# Reshaping a nanobody against a bacterial C_GCAxxG_C_C family protein

Our target was a bacterial C_GCAxxG_C_C family protein: MLKEYIKNGFGIEEDFSCSETILYGANEVWNLGLDQNALKMSAGLSAGCYTDNICGALSAGSMVLSRLYIKERAHENDYNKGLVKELIEGFRQNMGSELCAPLKTNYRTEEEKCRSVIIAAAGVLDQIIEREGLPEGD

Our binder began as this nanobody: QVQLVESGGGLVQAGGSLRLSCAASGFISSRNLMAWFRRAPGKEREFVAAIVLSRDFAFYTDSVKGRFTISRDHAKNTVSLQMNSLRPEDTAVYYCATNRVGSGLAYWGQGTRVTVSA

Modelled complex:
């Protein structure tokens, strides 16, 4: 679902980075209830925290999973930890690396920039969320 | 409680059209998405189309783009899927889905069957 939203052009007119595309897009399609102060925190995850480190789409994807499956703290259980590992490992298996430098070398084009990388991250994220469903508890 | 109810399924010849509708039988506060998924026999459920309510923006899976149109009826608070140029591979049970704040994709209908004959 998020993959298709991005493929249909989400984030292009907004001039969003990879991390912003994932977090802002996920906020809309999965109704995360994030305000602008929370959403703008994704800006610093861009370009592997501007050092070509971990892909910003994956960093933002871990924030999406944490918003859905964490109540208060990282150490409250192992459930969200397992989902975040699945995101990173599934993406690495599909794309060959989680790091911006190799990903830019292998997938970035002049015309599309890194959109194929963002779409691939969204695809793994979609599979996890559509399988796990509601983080329920009213 | 909230129930989503799909209608408008049936049998149609290839090249024909159907219009599906989805209505909620209760209140869902702060919805932001209405989506259609489908499940063909022996296959996994797949995304078909959605509308982001806050943007009034529709998007589609590649295989239905240009043939299917999702639309919102503000007066009736319903969402419809106009399906044109139907193909046998569109044969499936069609489900509507929606969310509330923090839910991801929590509310599902029972589904409506669409059969497209050659």
């Amino acid at each position: 679902m998020l993959k298709e939203y991005i493929k249909n052009g989400f984030g292009i007119e907004e001039d969003f980075s990879c991390s912003e595309t994932i977090l802002y897009g996920a906020n809309e399609v999965w109704n995360l209830g994030l305000d602008q102060n929370a959403l703008k925190m994704s800006a610093g995850l861009s370009a592997g925290c501007y050092t070509d480190n971990i892909c910003g789409a994956l960093s933002a994807g871990s924030m999406v999973l944490s918003r859905l499956y964490i109540k208060e703290r990282a150490h409250e259980n192992d459930y969200n930890k397992g989902l975040v590992k699945e995101l990173i490992e599934g993406f690495r298996q599909n794309m060959g690396s989680e790091l911006c430098a190799p990903l830019k070398t292998n997938y970035r084009t002049e015309e599309e920039k890194c959109r194929s990388v963002i779409i691939a991250a969204a695809g793994v994220l979609d599979q996890i969320i559509e399988r796990e469903g509601l983080p329920e508890g009213d | 409680q909230v129930q989503l109810v799909e209608s408008g399924g049936g049998l149609v010849q290839a090249g024909g059209s159907l219009r599906l509708s989805c209505a909620a039988s209760g209140f869902i506060s702060s919805r932001n998405l209405m989506a259609w998924f489908r499940r063909a026999p022996g296959k996994e459920r797949e995304f078909v189309a959605a509308i982001v309510l806050s943007r009034d923006f529709a998007f589609y899976t590649d295989s239905v783009k240009g043939r299917f149109t999702i639309s919102r009826d503000h007066a009736k608070n319903t969402v419809s899927l106009q399906m044109n140029s139907l193909r046998p591979e569109d044969t499936a049970v069609y489900y509507c889905a929606t969310n509330r704040v923090g839910s991801g994709l929590a509310y599902w209908g029972q589904g409506t069957r669409v059969t497209v004959s050659a």

Let's look at the site. The target offered M1 and the helical residues E4, Y5, K7 and N8, a stretch from E28 to G33 where helix gave way to loop, and a patch around L134. The nanobody's CDR2 covered Y5, while CDR1 and CDR3 made hydrogen bonds around the target's N31. Numbering is sequential along each chain, without any antibody scheme.

Every structure and every shift in binding here was computed, not measured.

## Trial 1: N to H at position 32, G to I at position 104

With these substitutions, predicted binding was much weaker than for the starting design, which remained the current lead. The binder's H32 rested against the target's N31, giving up a hydrogen bond to the E28 backbone. Its I104 reached the target's L134 but lost glycine's backbone bond to W30. Other hydrogen bonds went too, so the added packing was probably a poor trade.

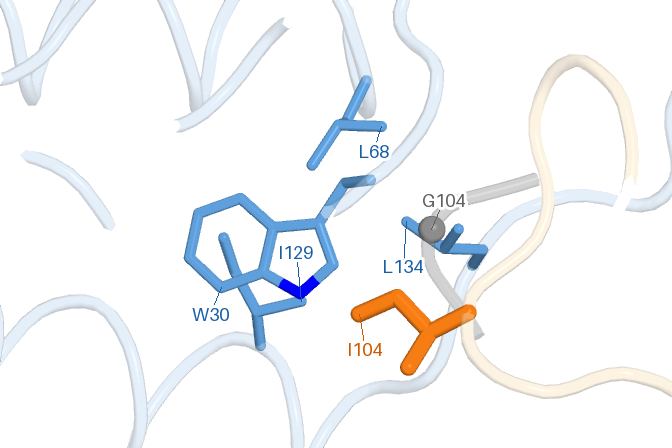
G to I at position 104, with the old residue gray, the new one orange, and target residues W30, L68, I129 and L134 blue. These views use one predicted model apiece and draw its polar contacts as dashes; the text counts only contacts that most of the models share.

## Trial 2: N to T at position 99, S to Y at position 103

This pair was expected to reduce affinity and was dropped. The binder's T99 kept a hydrogen bond to the target's N31 and leaned on W30, but lost the bond to the V29 backbone. Tyrosine, for all its size, only grazed the target, as serine had. We can't assign the loss to either substitution alone.

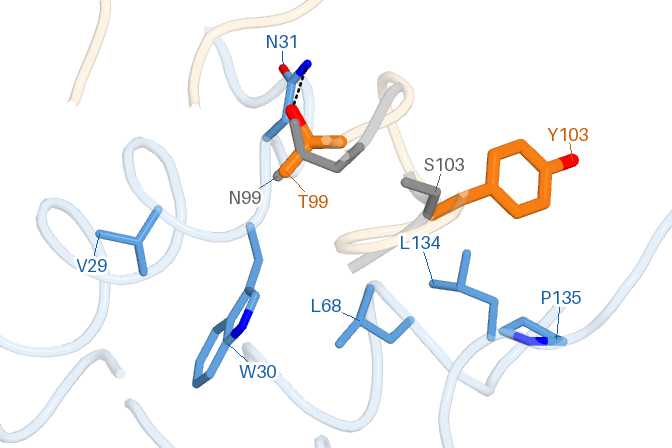
S to Y at position 103 and N to T at position 99, with target residues V29, W30, N31 and L134.

## Trial 3: N to S at position 32, V to L at position 52

These substitutions were expected to enhance affinity, and both entered the current lead. The binder's L52 kept valine's contact with the target's Y5 and also reached V29, while S32 gave up the bond to the target's E28 backbone. Leucine's longer hydrophobic side chain may have outweighed that and other lost polar contacts, though it was never tested alone.

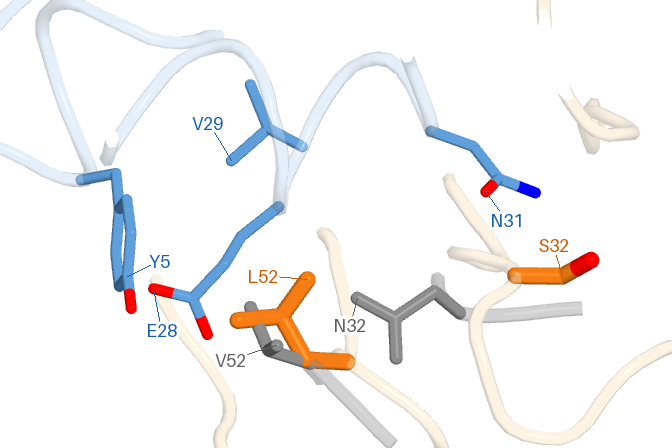
V to L at position 52 and N to S at position 32, with target residues Y5, E28, V29 and N31.

## Trial 4: R to M at position 55, R to T at position 100

By the model, this variant was far less likely to bind, so the current lead stood. The binder's R55 had made a hydrogen bond to the target's Y5 and a salt bridge with E28, and uncharged methionine replaced neither. Position 100 hardly met the target before or after, making the loss of R55 the likelier cause.

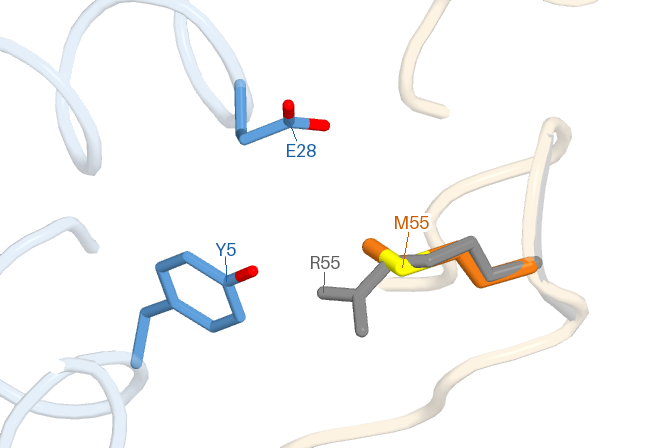
R to M at position 55, beside the target's Y5 and E28.

## Trial 5: L to F at position 33, G to H at position 102

Predicted binding fell sharply, and neither substitution was kept. The binder's L33 had nestled against the target's M1 and V29, and its G102 had bonded backbone to backbone with the target's N31. The variant could not be placed reliably. Both replacements were bulkier, so crowding was a plausible explanation.

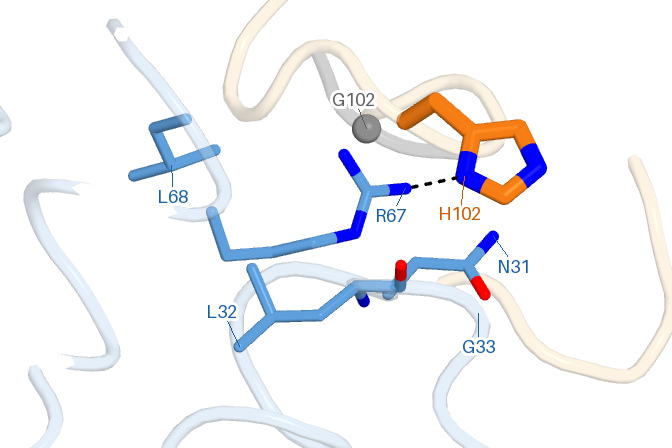
G to H at position 102, with target residues N31, L32, G33, R67 and L68.

## Trial 6: L to V at position 33, F to S at position 57, N to I at position 99

Together these were expected to hurt badly, and the current lead stayed. The binder's V33 no longer reached the target's M1, and its S57 lost the aromatic contact with Y5. Isoleucine met the target's W30 and L134 but dropped the bond to V29. The whole nanobody shifted, perhaps because it had lost hydrophobic support.

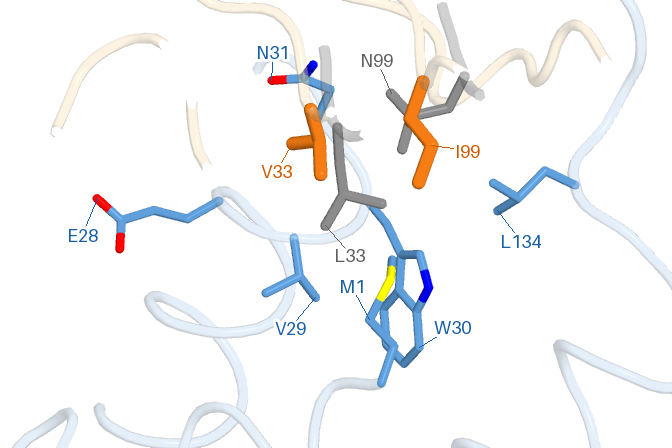
N to I at position 99 and L to V at position 33, with target residues M1, V29, W30, N31 and L134.

## Trial 7: R to S at position 31, V to E at position 101

Predicted binding was stronger, and this variant became the current lead. Where valine had only skimmed the surface, the binder's E101 lay against the target's G33 and paired with positively charged R67. The binder's S31 made little contact, but neighboring S30 and S32 gained hydrogen bonds to the target. Either the charge pair or a better seated CDR1 could have helped.

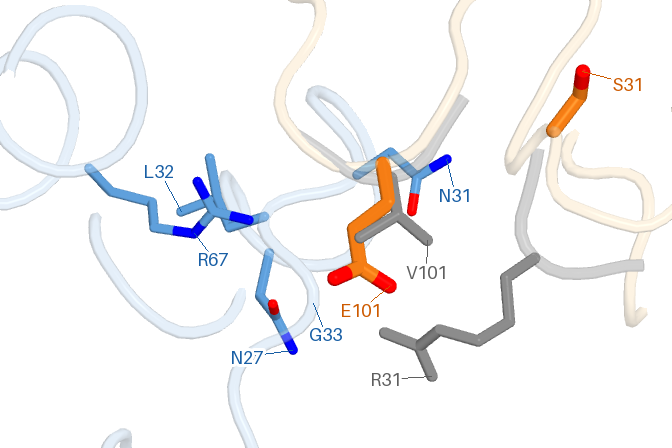
V to E at position 101 and R to S at position 31, with target residues N31, G33 and R67.

## Trial 8: S to R at position 32, R to Q at position 100

These substitutions were expected to hurt and were left behind. The binder's R32 still touched the target's N31 but lost serine's bonds to the E28 and V29 backbone, where a small hydroxyl probably fitted more easily. Position 100 stayed peripheral, although the binder's adjacent E101 lost its salt bridge.

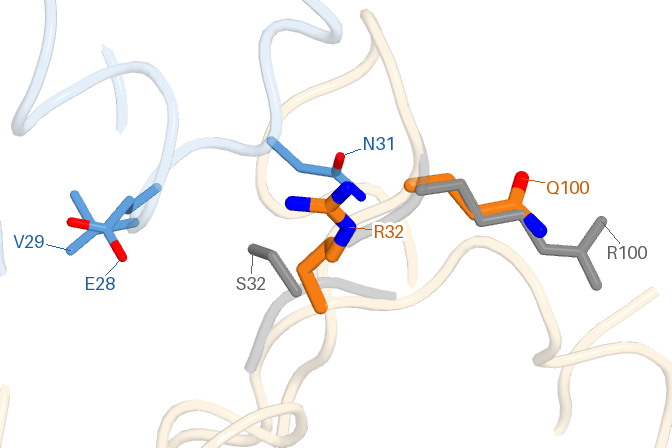
S to R at position 32 and R to Q at position 100, near the target's E28, V29 and N31.

## Trial 9: L to S at position 52, F to Y at position 59, E to D at position 101

This combination was expected to reduce affinity greatly, leaving the current lead unchanged. The binder's L52 and F59 had both pressed on the target's Y5, and E101 had reached R67. No dependable arrangement emerged for the variant, so we can only suspect the added polarity around Y5, or aspartate's shorter reach.

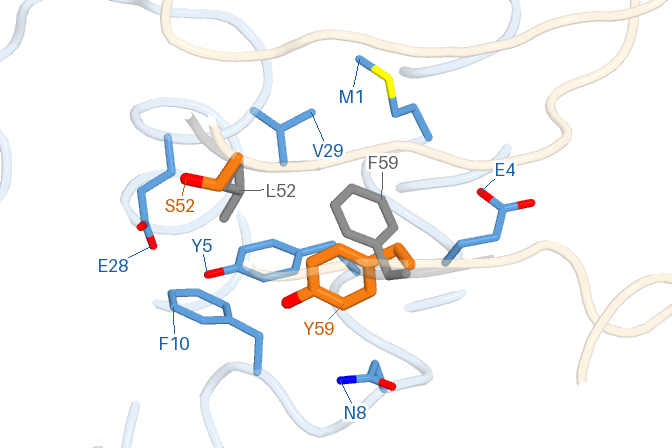
F to Y at position 59 and L to S at position 52, overlaid on the earlier design's pose, with target residues M1, E4, Y5 and V29.

## Trial 10: F to T at position 57, L to A at position 105

Modelled binding was far weaker, and the pair was discarded. The binder's F57 had covered the target's Y5 and N8, and its L105 had covered M1 and W30. With both side chains trimmed, the nanobody had no convincing placement, possibly because too little hydrophobic surface remained.

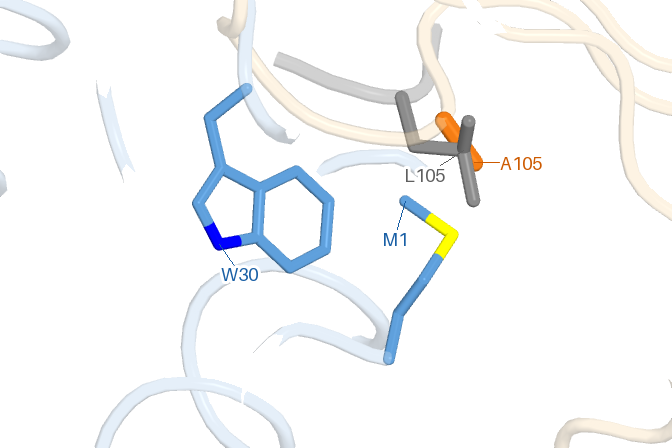
L to A at position 105, overlaid on the earlier design's pose, with the target's M1 and W30.

## Trial 11: F to Y at position 59, N to Q at position 99, R to K at position 100

The model made this variant much less likely to bind, and the current lead held. The binder's F59 had sat against the target's M1, E4 and Y5, and its N99 had bonded to V29 and N31. These were conservative substitutions, yet the complex became too uncertain to read. Both variants carrying Y59 fared poorly, but neither isolated it.

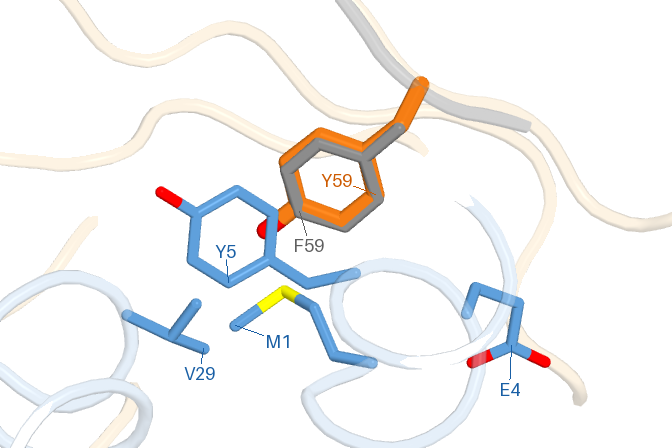
F to Y at position 59, overlaid on the earlier design's pose, with target residues M1, E4, Y5 and V29.

## Trial 12: E to L at position 101, A to S at position 106

Predicted binding was essentially unchanged, so the current lead was retained. The binder's L101 touched the target's N31 in place of G33 and R67, while position 106 stayed at the margin. That suggested the salt bridge to R67 was replaceable.

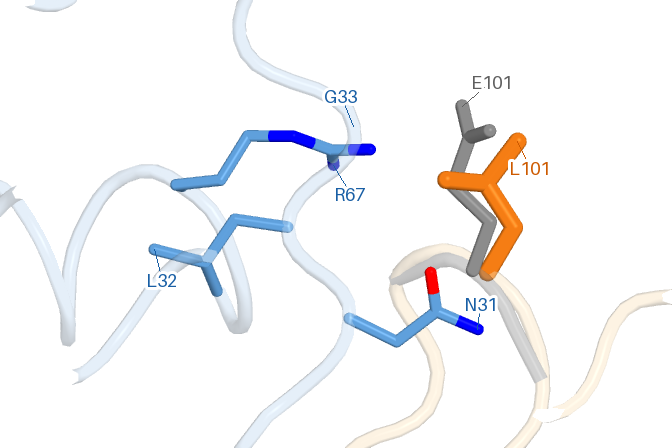
E to L at position 101, with target residues N31, L32, G33 and R67.

## Trial 13: S to E at position 32, N to D at position 99

This pair was expected to cut affinity steeply and was not adopted. The binder's S32 and N99 had bonded to the target's backbone around E28 and V29, whereas the variant gave no trustworthy complex. Charged carboxylates cannot donate hydrogen bonds to backbone carbonyls, and the target's E28 may also have repelled them.

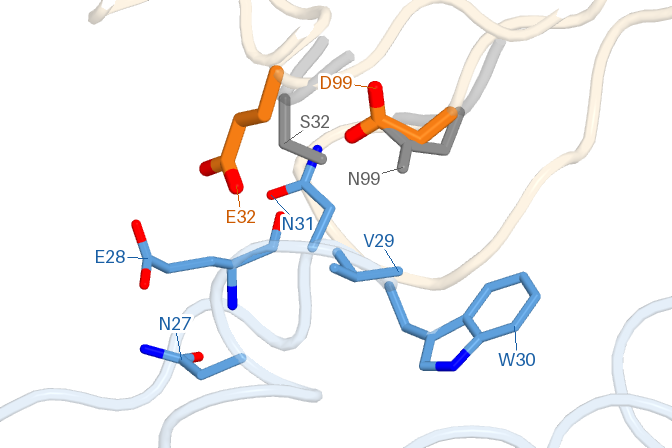
S to E at position 32 and N to D at position 99, overlaid on the earlier design's pose, with target residues N27 through N31.

## Trial 14: N to T at position 99, R to F at position 100, S to R at position 103

These substitutions were expected to help, and all three joined the current lead. The binder's T99 traded asparagine's hydrogen bonds for packing against the target's W30, while F100 and R103 only brushed the surface. Elsewhere, CDR1 exchanged its earlier hydrogen bonds for ones from S31 and S32 to the target's N31. T99 had also appeared in the unfavorable second trial, so context evidently mattered, and the contacts did not clearly explain the gain.

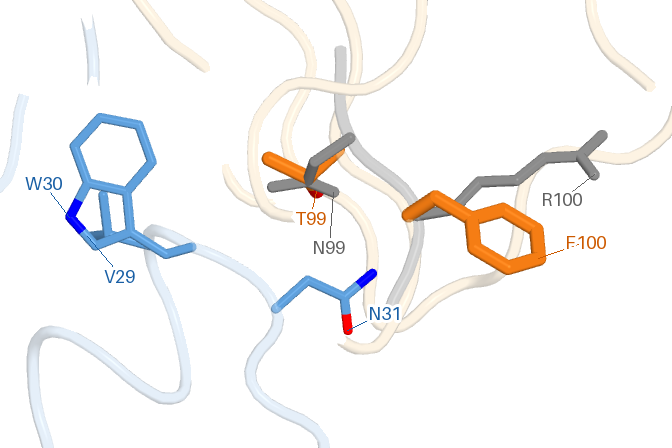
N to T at position 99 and R to F at position 100, near the target's V29, W30 and N31.

## Trial 15: T to N at position 99, F to R at position 100, E to V at position 101

Predicted binding weakened, and these reversions were not kept. The binder's N99 recovered its bonds to the target's V29 and N31, and V101 contacted N31 instead of G33. Meanwhile, the binder's S31 and S32 lost their bonds to N31 as older CDR1 bonds returned. With gains and losses mixed, no single cause stood out.

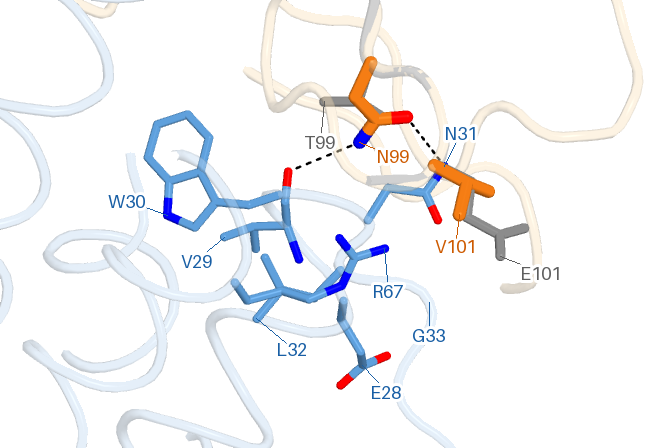
T to N at position 99 and E to V at position 101, with target residues V29, W30, N31, G33 and R67.

## The resulting design and what the target wants

The best design came from trial 14, with far stronger predicted binding than the start: QVQLVESGGGLVQAGGSLRLSCAASGFISSSSLMAWFRRAPGKEREFVAAILLSRDFAFYTDSVKGRFTISRDHAKNTVSLQMNSLRPEDTAVYYCATTFEGRGLAYWGQGTRVTVSA

It carried S31, S32, L52, T99, F100, E101 and R103 in place of the original residues.

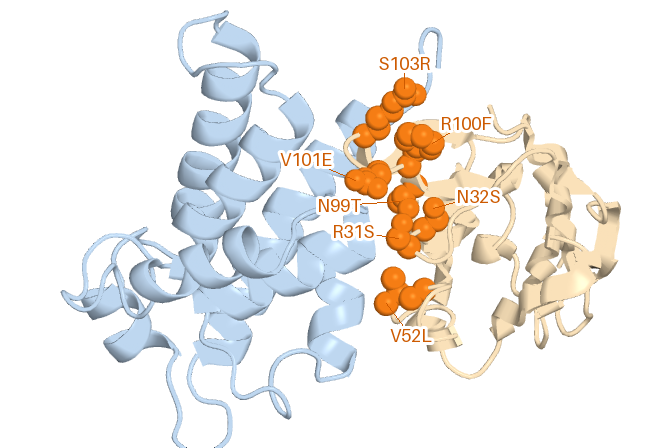
The whole final complex, with the target pale blue, the binder pale orange, and side chains that differ from the start as orange spheres.

So what did the predictions favor? First, they favored hydrophobic cover over the target's M1, Y5, V29 and W30, supplied by the binder's L33, L52, F57, F59 and L105, with framework F37 and F47 alongside. Around that, they favored complementary charge, most clearly the binder's R55 against the target's E28. In the final model, framework D62 also paired with the target's K7, and framework R39 and R45 with its D138.

Near the target's N31, they favored small binder residues: serines at 31 and 32, glycines at 102 and 104, and threonine at 99 when accompanied by F100 and R103. Position 101 accommodated glutamate or leucine.

Because substitutions always came in groups, the warnings are inferences. The predictions argued against shrinking the hydrophobic side chains or making them more polar, removing the positive charge at 55, adding bulk at 32, 33, 102 or 104, and placing acids at 32 and 99.